The target is the RCK N-terminal domain of CASTOR, a probable ion channel from rice (Oryza sativa subsp. japonica). Its site combines a strand available for backbone pairing with a neighboring hydrophobic surface, bordered by charged side chains.

Target sequence: PERILFCGWRRDMEDMIMVLDAFLAPGSELWMFNDVPEMDRERKLIDGGLDFSRLENITLVHREGNAVIRRHLESLPLESFDSILILADESVEDSAIQADSRSLATLLLIRDIQAKRLPFREAMVSHVTRGSFCEGSWIGEMQQASDKSVIISEILDPRTKNLLSVSKISDYVL

Starting minibinder, 71 residues: MSELEKFEEIKRALKNGEDLELKANFAEGIALLLSAQRELREDDDDDDKVSQIFIVVNPDDPNEVTIVIER

The predicted pose of the binder on its target:
């Protein structure tokens, strides 16, 4: 089973949910993190054609928040997701500049949060190892989370991709 | 290009740290990326390649995307 995080409410979410249900193992979780009120989400999905009785493998986990606010992202167990998808929210899809700006902000925030948690975890492992008291399964979970997480970003303007690539090189290589 | 061929191209790019641009349907692209990442996650000898993964939407058809993998 896998745990997947979706940031943003993309148009046609119901289609993506059905595709993921077909490809993910039973017991997999799809975390839907966006600012759509939870009371509205079931109706939106039903109106788009989703039949909840046909979901065989995934469980939908609803979280309400704003992906460009660090404290909201920090409320999520970001280190536990196998994949994180940053989607163009339907509220801004008509403006590629706004959608891509939000996606970039979310991407950089998630990477920063992950980077700060990774050094803390390595220090914890080092302290346990020095004490000659080390739990192998805990170490394995930490390495698996840090080594396996991938972030996939939806981009509406191809030129934004070029800016992200240059920015990443400048931020990490220099 | 068949779905299997797209899957193999994505796996190769992620495993080898190679650049790739590949046209797909949005839902198809998500499924292919997640499936390829799942297989690579189980591979012991490919953990030092870091790639950026983007899905770039065709402005003329929001369901047509280009999967972009960059080192």
């Amino acid at each position: 089973p896998e745990r997947i995080l979706f940031c943003g409410w993309r148009r046609d979410m119901e289609d993506m949910i059905m595709v993921l249900d077909a490809f993910l193992a039973p017991g997999s979780e799809l975390w839907m993190f966006n600012d759509v009120p939870e009371m509205d989400r079931e109706r939106k999905l039903i109106d788009g054609g989703l039949d909840f009785s046909r979901l065989e493998n995934i469980t939908l986990v609803h979280r309400e928040g704003n992906a460009v606010i660090r404290r909201h992202l920090e409320s999520l167990p970001l280190e536990s997701f196998d994949s994180i998808l940053i989607l163009a929210d339907e509220s801004v899809e008509d403006s590629a500049i706004q959608a891509d700006s939000r996606s970039l902000a979310t991407l950089l925030l998630i990477r920063d949060i992950q980077a700060k948690r990774l050094p803390f975890r390595e220090a914890m492992v080092s302290h346990v190892t020095r004490g000659s008291f080390c739990e192998g399964s805990w170490i394995g979970e930490m390495q698996q989370a840090s080594d396996k997480s991938v972030i996939i970003s939806e981009i509406l303007d191809p030129r934004t991709k070029n800016l992200l690539s240059v920015s990443k090189i400048s931020d990490y290589v220099l | 290009m068949s779905e299997l061929e797209k899957f193999e191209e994505i796996k190769r790019a992620l495993k080898n740290g190679e650049d790739l641009e590949l046209k797909a349907n949005f839902a198809e692209g998500i499924a292919l990326l997640l499936s390829a990442q799942r297989e690579l996650r189980e591979d012991d000898d490919d953990d030092d390649k870091v790639s950026q993964i983007f899905i770039v939407v065709n402005p003329d058809d929001p369901n047509e995307v280009t999967i972009v993998i960059e080192r």

All structures here are computer models, and the changes in binding estimated from them have not been tested by experiment.

The starting binder lays its second strand, through I53, I55 and V57, alongside target residues V150 to L156. Its second helix covers target M16, V19, L85 and I152. Residues numbered above 71 always belong to the target, and lower-numbered target residues are marked as such. Each candidate is made from the current lead and compared with it, and its edits carry forward only where stated.

## Candidate 1: Q52K+E70Q

Binder Q52, on the second strand, grazes L107, R111 and K168. E70, on the third, forms a salt bridge with K161 and a hydrogen bond to S165. With Q52K+E70Q, computed binding stays about level. K52 rests against L164 and Q70 against K161, so the salt bridge appears replaceable.

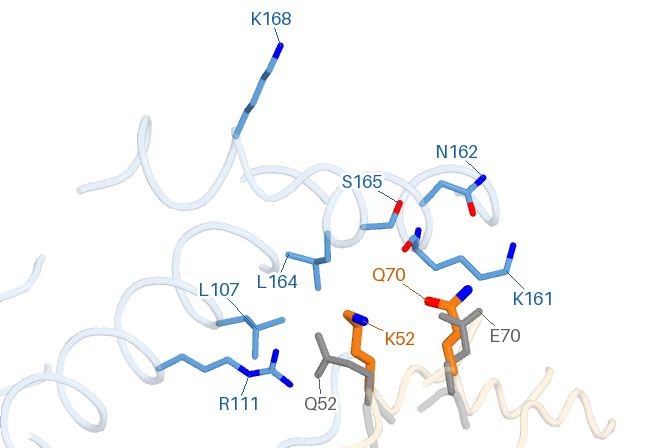
Q52K+E70Q near target R111, K161, L164 and S165, with old side chains in gray, new ones in orange and target residues in blue. In every panel, a dashed line is a polar contact in that particular model; the text goes by what most predictions agree on, which may be fewer bonds.

## Candidate 2: I53F+V57N

Both edits fall on the pairing strand, where I53 lies against V150 and I152, and V57 against E154 and L156. The candidate is predicted to bind more weakly. F53 retains both packing partners, N57 hydrogen-bonds to E154, and the backbones stay paired. The ring may be too bulky, or asparagine may suit a strand less well than valine; the two effects cannot be separated.

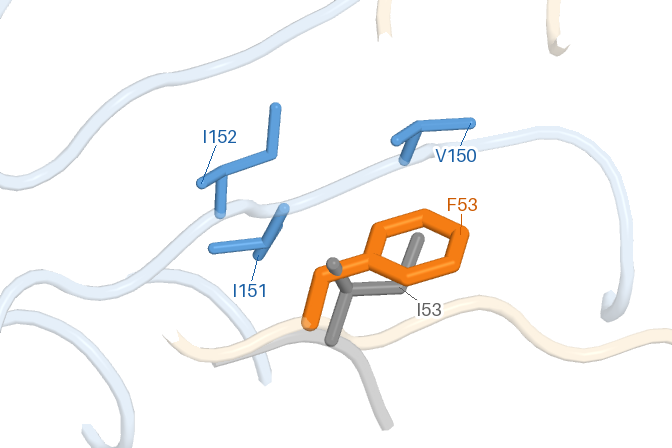
I53F beside target V150, I151 and I152.

## Candidate 3: I55V+E70Q

I55V shortens a side chain that touches I152, at a position whose backbone pairs with S153 and I155. E70Q again removes the charge facing K161. Computed binding goes up slightly, and this becomes the current lead. V55 keeps the pairing but loses I152, Q70 hydrogen-bonds to the K161 backbone, and binder V56 gains contact with I155. The strands may settle together better, though neither edit can be credited alone.

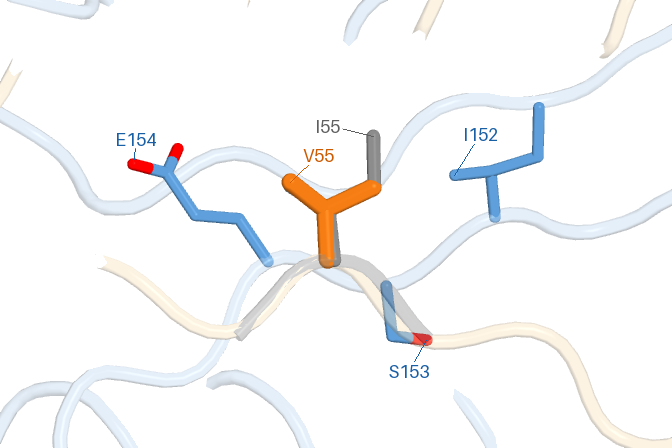
I55V beside target I152, S153 and E154.

## Candidate 4: D48F+Q70W

Aromatic rings replace D48, a loop residue brushing D147, and Q70, which bonds to the K161 backbone. Predicted binding hardly moves. F48 meets D147 and K148, and W70 spreads over L164, S165, K168 and I169. Covering these largely polar margins apparently earns little.

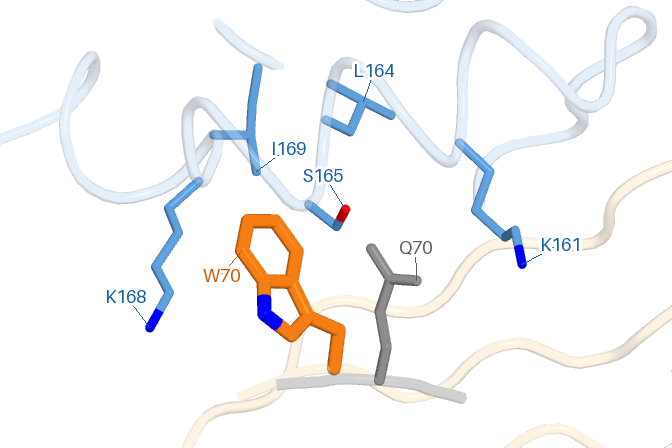
Q70W among target K161, L164, S165, K168 and I169.

## Candidate 5: S35Y+R38Y

Two helix positions become tyrosine. Both S35 and R38 touch target F23, and R38 also forms a salt bridge with target E2. Computed binding is essentially unchanged. The binder shifts, with Y35 against target F23 and Y38 against target E2. New packing by binder F26 and A27 may offset the salt bridges that R38 and R41 lose to that glutamate.

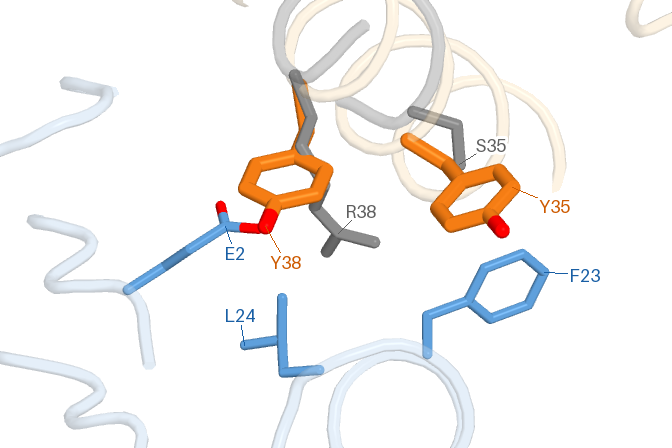
S35Y+R38Y near target E2, F23 and L24.

## Candidate 6: I30R+N63W

I30R changes a helix residue seated on target M16 and L85, while N63W changes a loop residue with no lasting target contact. Computed binding goes down sharply. R30 loses L85 and comes close to the positive target R10, and W63 still finds no partner. The likeliest cause is a charge placed on a hydrophobic patch beside a like charge.

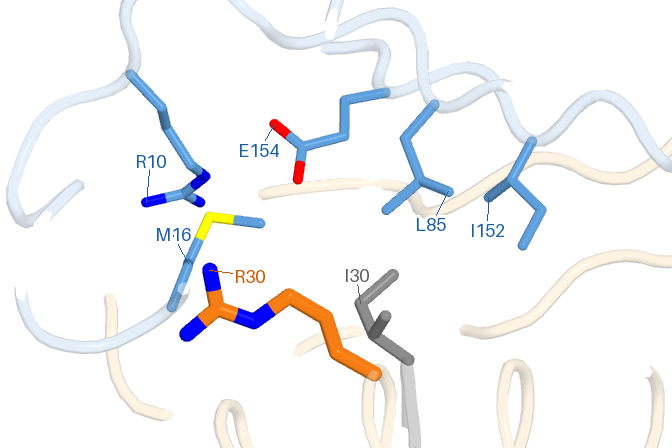
I30R among target R10, M16, L85 and I152.

## Candidate 7: A31W+V50Y

Large rings replace helix residue A31, which touches target F23, and loop residue V50, which skims D147. The candidate is predicted to bind about as tightly as the current lead. W31 keeps the same partner, and Y50 makes a backbone hydrogen bond with K168. Position 31 seems to have room for bulk without needing it.

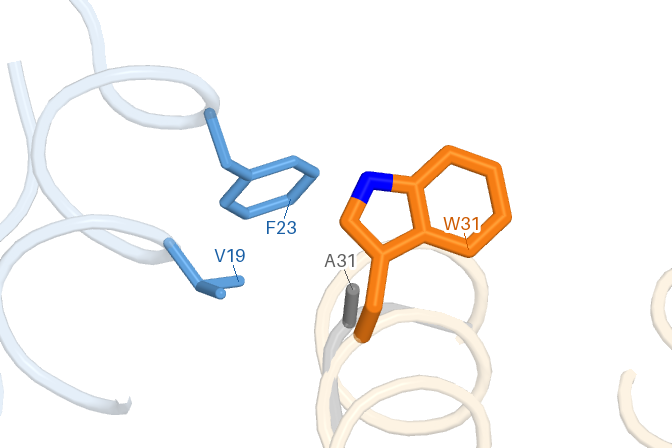
A31W beside target V19 and F23.

## Candidate 8: K49R+F54E

K49R alters a loop residue without a regular partner. F54E replaces a strand ring that lies across S153, I155, K161 and L164. Computed binding holds steady. E54 still reaches I155 and L164, and binder S51 gains hydrogen bonds to R111. Either the ring is dispensable or the new bonds make up for it.

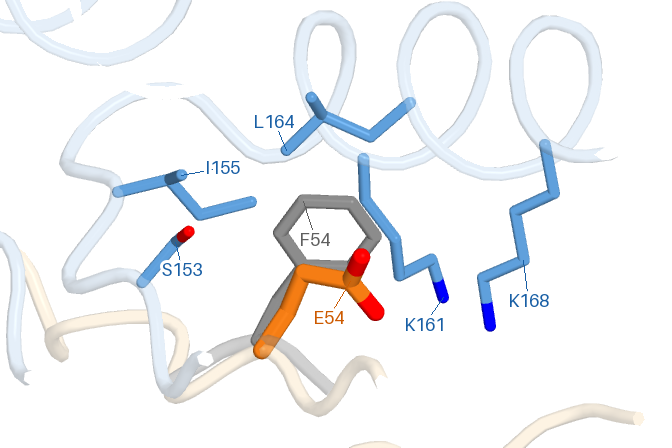
F54E near target S153, I155, K161 and L164.

## Candidate 9: Q37L+S51R

Q37L makes a helix contact with V150 nonpolar, and S51R lengthens a strand residue that has no persistent contact. This pair is predicted to bind slightly more tightly, and both edits join the current lead. L37 stays on V150, R51 finds no steady partner, and binder L34 now meets target L24. Leucine plausibly suits the hydrophobic valine better than glutamine does, but its effect is not isolated.

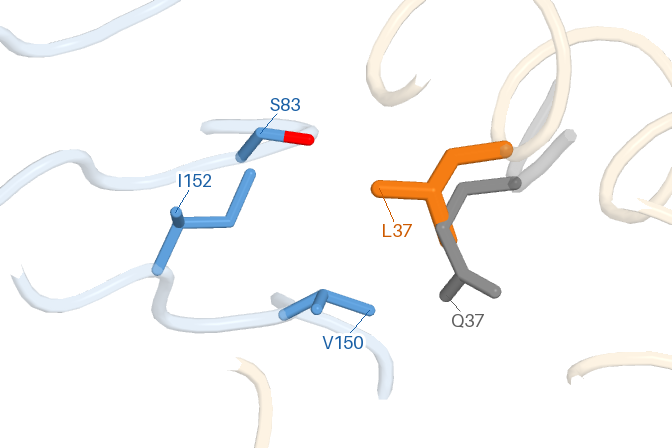
Q37L near target S83, V150 and I152.

## Candidate 10: I30L+V55P

I30L moves the branch point of the side chain touching L85. V55P puts proline where the backbone pairs with S153 and I155. The result is predicted to bind far more weakly. L30 touches target L20 and L85, and P55 lies against I152, S153 and E154, but the backbone bond to S153 is gone. Proline has no amide hydrogen to donate, so broken pairing is the probable cause, although leucine may contribute.

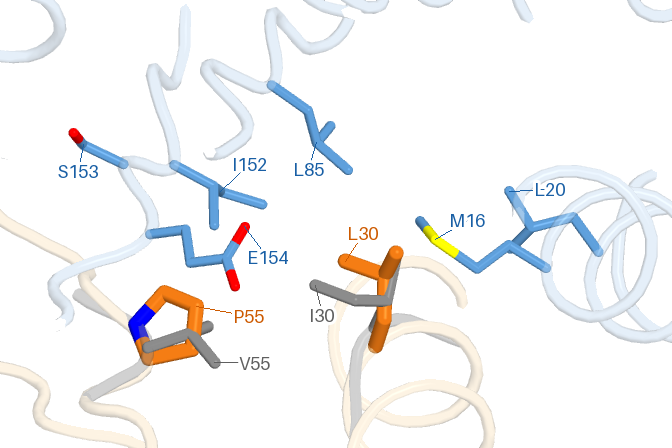
I30L+V55P near target L20, L85, I152 and S153.

## Candidate 11: A31V+V55I

A31V enlarges the residue against target F23, and V55I restores the original side chain where the backbone pairs with S153 and I155. There is no appreciable change in computed binding. V31 keeps its partner, and I55 regains I152. With the pairing intact, either branched residue seems to serve at position 55.

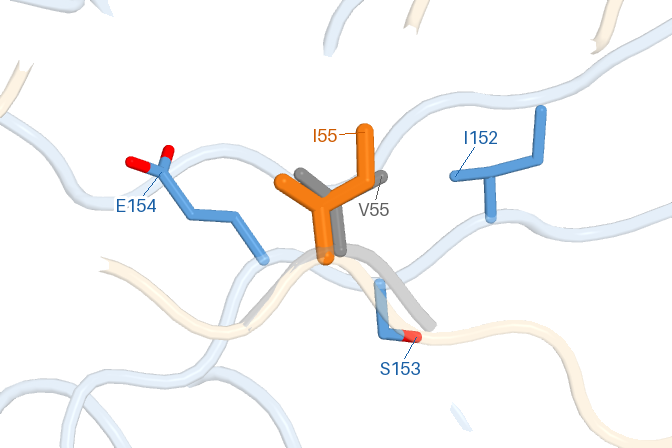
V55I beside target I152, S153 and E154.

## Candidate 12: A27K+Q52N

A27K adds a positive charge at a helix position touching target V19. Q52N shortens a side chain hydrogen-bonded to the L164 backbone. Computed binding goes up substantially, making this the current lead.

K27 forms salt bridges with target D12 and D15 and lies along target M16. N52 hydrogen-bonds to R111, the backbone of binder R51 does likewise, and binder F26 reaches L87. Charge matching at the helix and better seating of the strand are both plausible reasons, and this candidate cannot distinguish them.

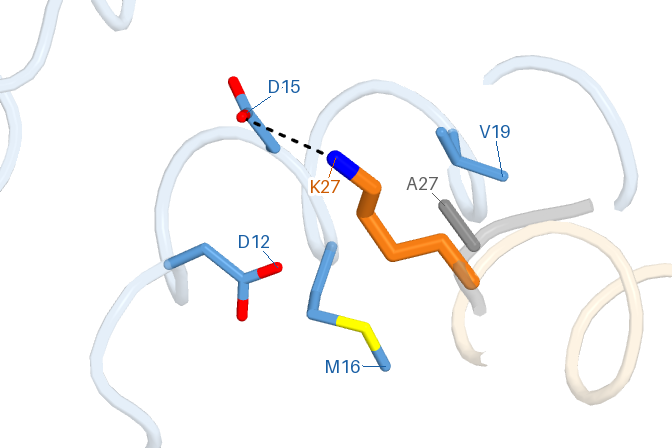
A27K among target D12, D15, M16 and V19.

## Candidate 13: D46H+V56I

D46H changes a loop residue with no stable contact, and V56I enlarges a strand residue touching I155, P158 and K161. Predicted binding remains much the same. H46 stays free and I56 keeps those neighbors, suggesting that the extra carbon adds little. Binder V57 loses its backbone bond to I155 without evident net cost.

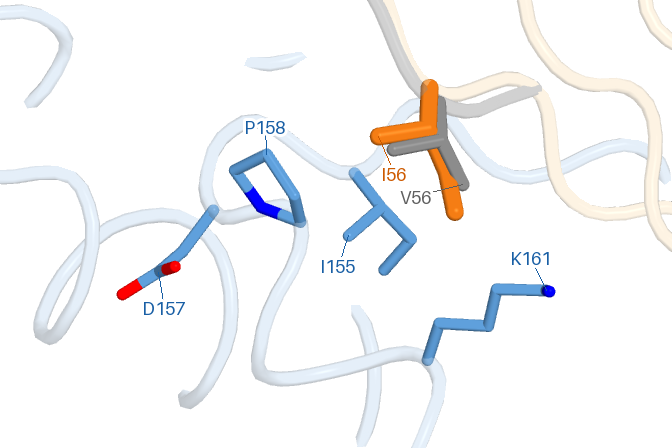
V56I near target I155, P158 and K161.

## Candidate 14: D47N+V57R

D47N neutralizes a loop residue lacking a steady partner, and V57R adds a charge where the backbone pairs with I155. Computed binding goes down. R57 forms salt bridges with E93 and E154 but also approaches target R10 and R11. The binder shifts, and its F26 loses L87 and E154. Repulsion and disturbed packing probably outweigh the new bridges.

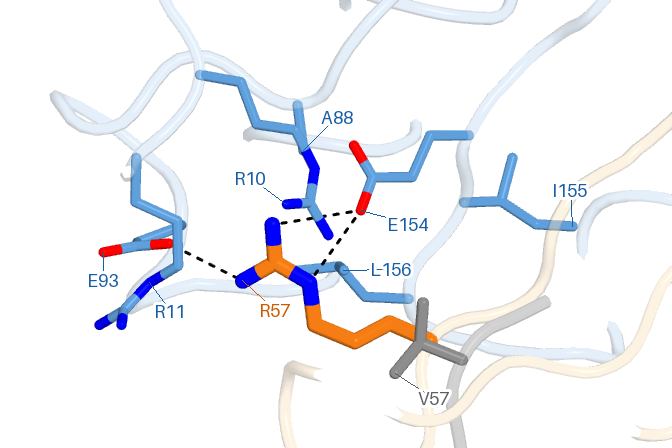
V57R among target R10, R11, E93 and E154.

## Candidate 15: D46H+D47N

The two loop edits now come together, removing acidic side chains that make no consistent target contact. Computed binding is about the same. H46 only brushes K148 and N47 remains unengaged, as expected if this loop contributes little to recognition.

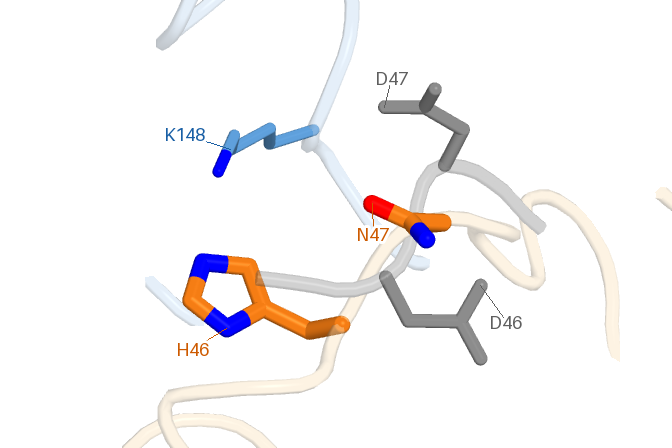
D46H+D47N near target K148.

## Candidate 16: V56I+V57R

These edits change adjacent strand residues: V56, against I155, P158 and K161, and V57, paired with I155. The candidate is predicted to bind more weakly. I56 loses I155, while R57 again bridges E93 and E154 close to target R10 and R11, and F26 again loses L87 and E154. Since V56I and D47N are each tolerated in other pairs, V57R is the likely liability both times.

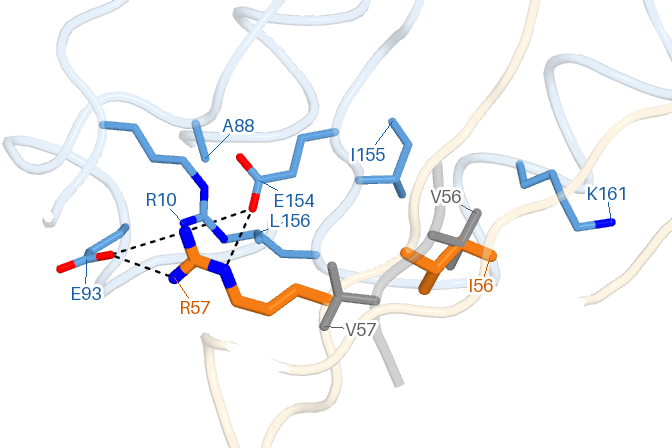
V56I+V57R near target R10, E93, E154 and K161.

## Candidate 17: K27P+D47N

K27P removes the lysine bridging target D12 and D15, alongside D47N in the unengaged loop. Computed binding shows little change. P27 keeps only the contact with target M16, and N47 has no regular partner. Proline may be tolerated because it sits early in the helix. The salt bridges thus look dispensable, which cautions against crediting them with the gain in candidate 12.

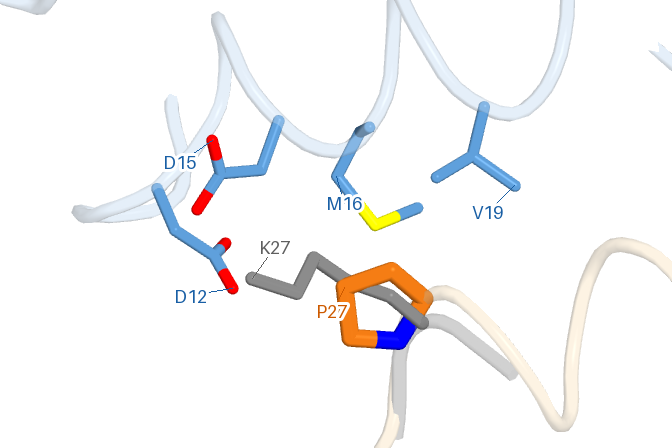
K27P among target D12, D15, M16 and V19.

## Candidate 18: N52Q+I53S

N52Q lengthens the side chain bonded to R111, and I53S puts a small polar group where isoleucine covers V150 and I152. Here computed binding goes down. Q52 hydrogen-bonds to R111 and S170 and touches I151. S53 preserves the backbone pairing but loses the hydrophobic packing. That loss is a reasonable explanation, though undoing Q52N may also matter.

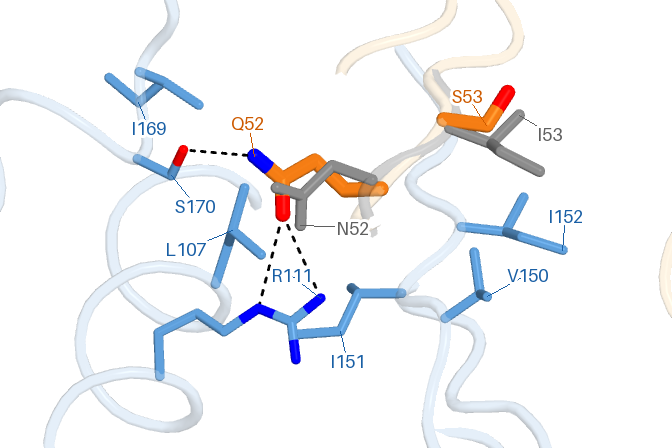
N52Q+I53S near target R111, V150, I152 and S170.

## The resulting design

The best design overall is candidate 12, which differs from the start by A27K+Q37L+S51R+Q52N+I55V+E70Q. It is predicted to bind far more tightly than the starting binder, and its interface is modeled with confidence.

Final sequence: MSELEKFEEIKRALKNGEDLELKANFKEGIALLLSALRELREDDDDDDKVRNIFVVVNPDDPNEVTIVIQR

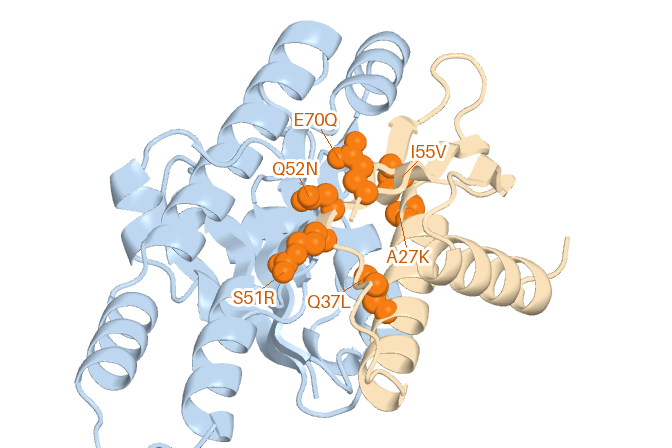
The whole final complex, with the target in pale blue, the binder in pale orange and side chains that differ from the start as orange spheres.

The predictions favor a binder strand, positions 51 to 57, whose backbone pairs with target I151, S153 and I155. They favor isoleucine at 53 over V150 and I152, valine or isoleucine at 55 and 56, and valine at 57. Asparagine at 52, bonded to R111, belongs to the pair of edits with the largest computed gain.

On the helix, the favored design covers the hydrophobic surface with F26, I30 and L37, while R38 and R41 meet target E2. Lysine at 27 complements target D12 and D15, although a candidate with proline there fares similarly. The loop from 46 to 50 and positions 31, 54 and 70 appear permissive.

The predictions argue most clearly against arginine at 30 or 57, near target R10, and against proline at 55, where it removes a pairing bond. With less certainty, they also discourage phenylalanine or serine at 53, asparagine at 57 and leucine at 30. They favor intact strand pairing and well-fitted hydrophobic side chains over extra bulk at the margins.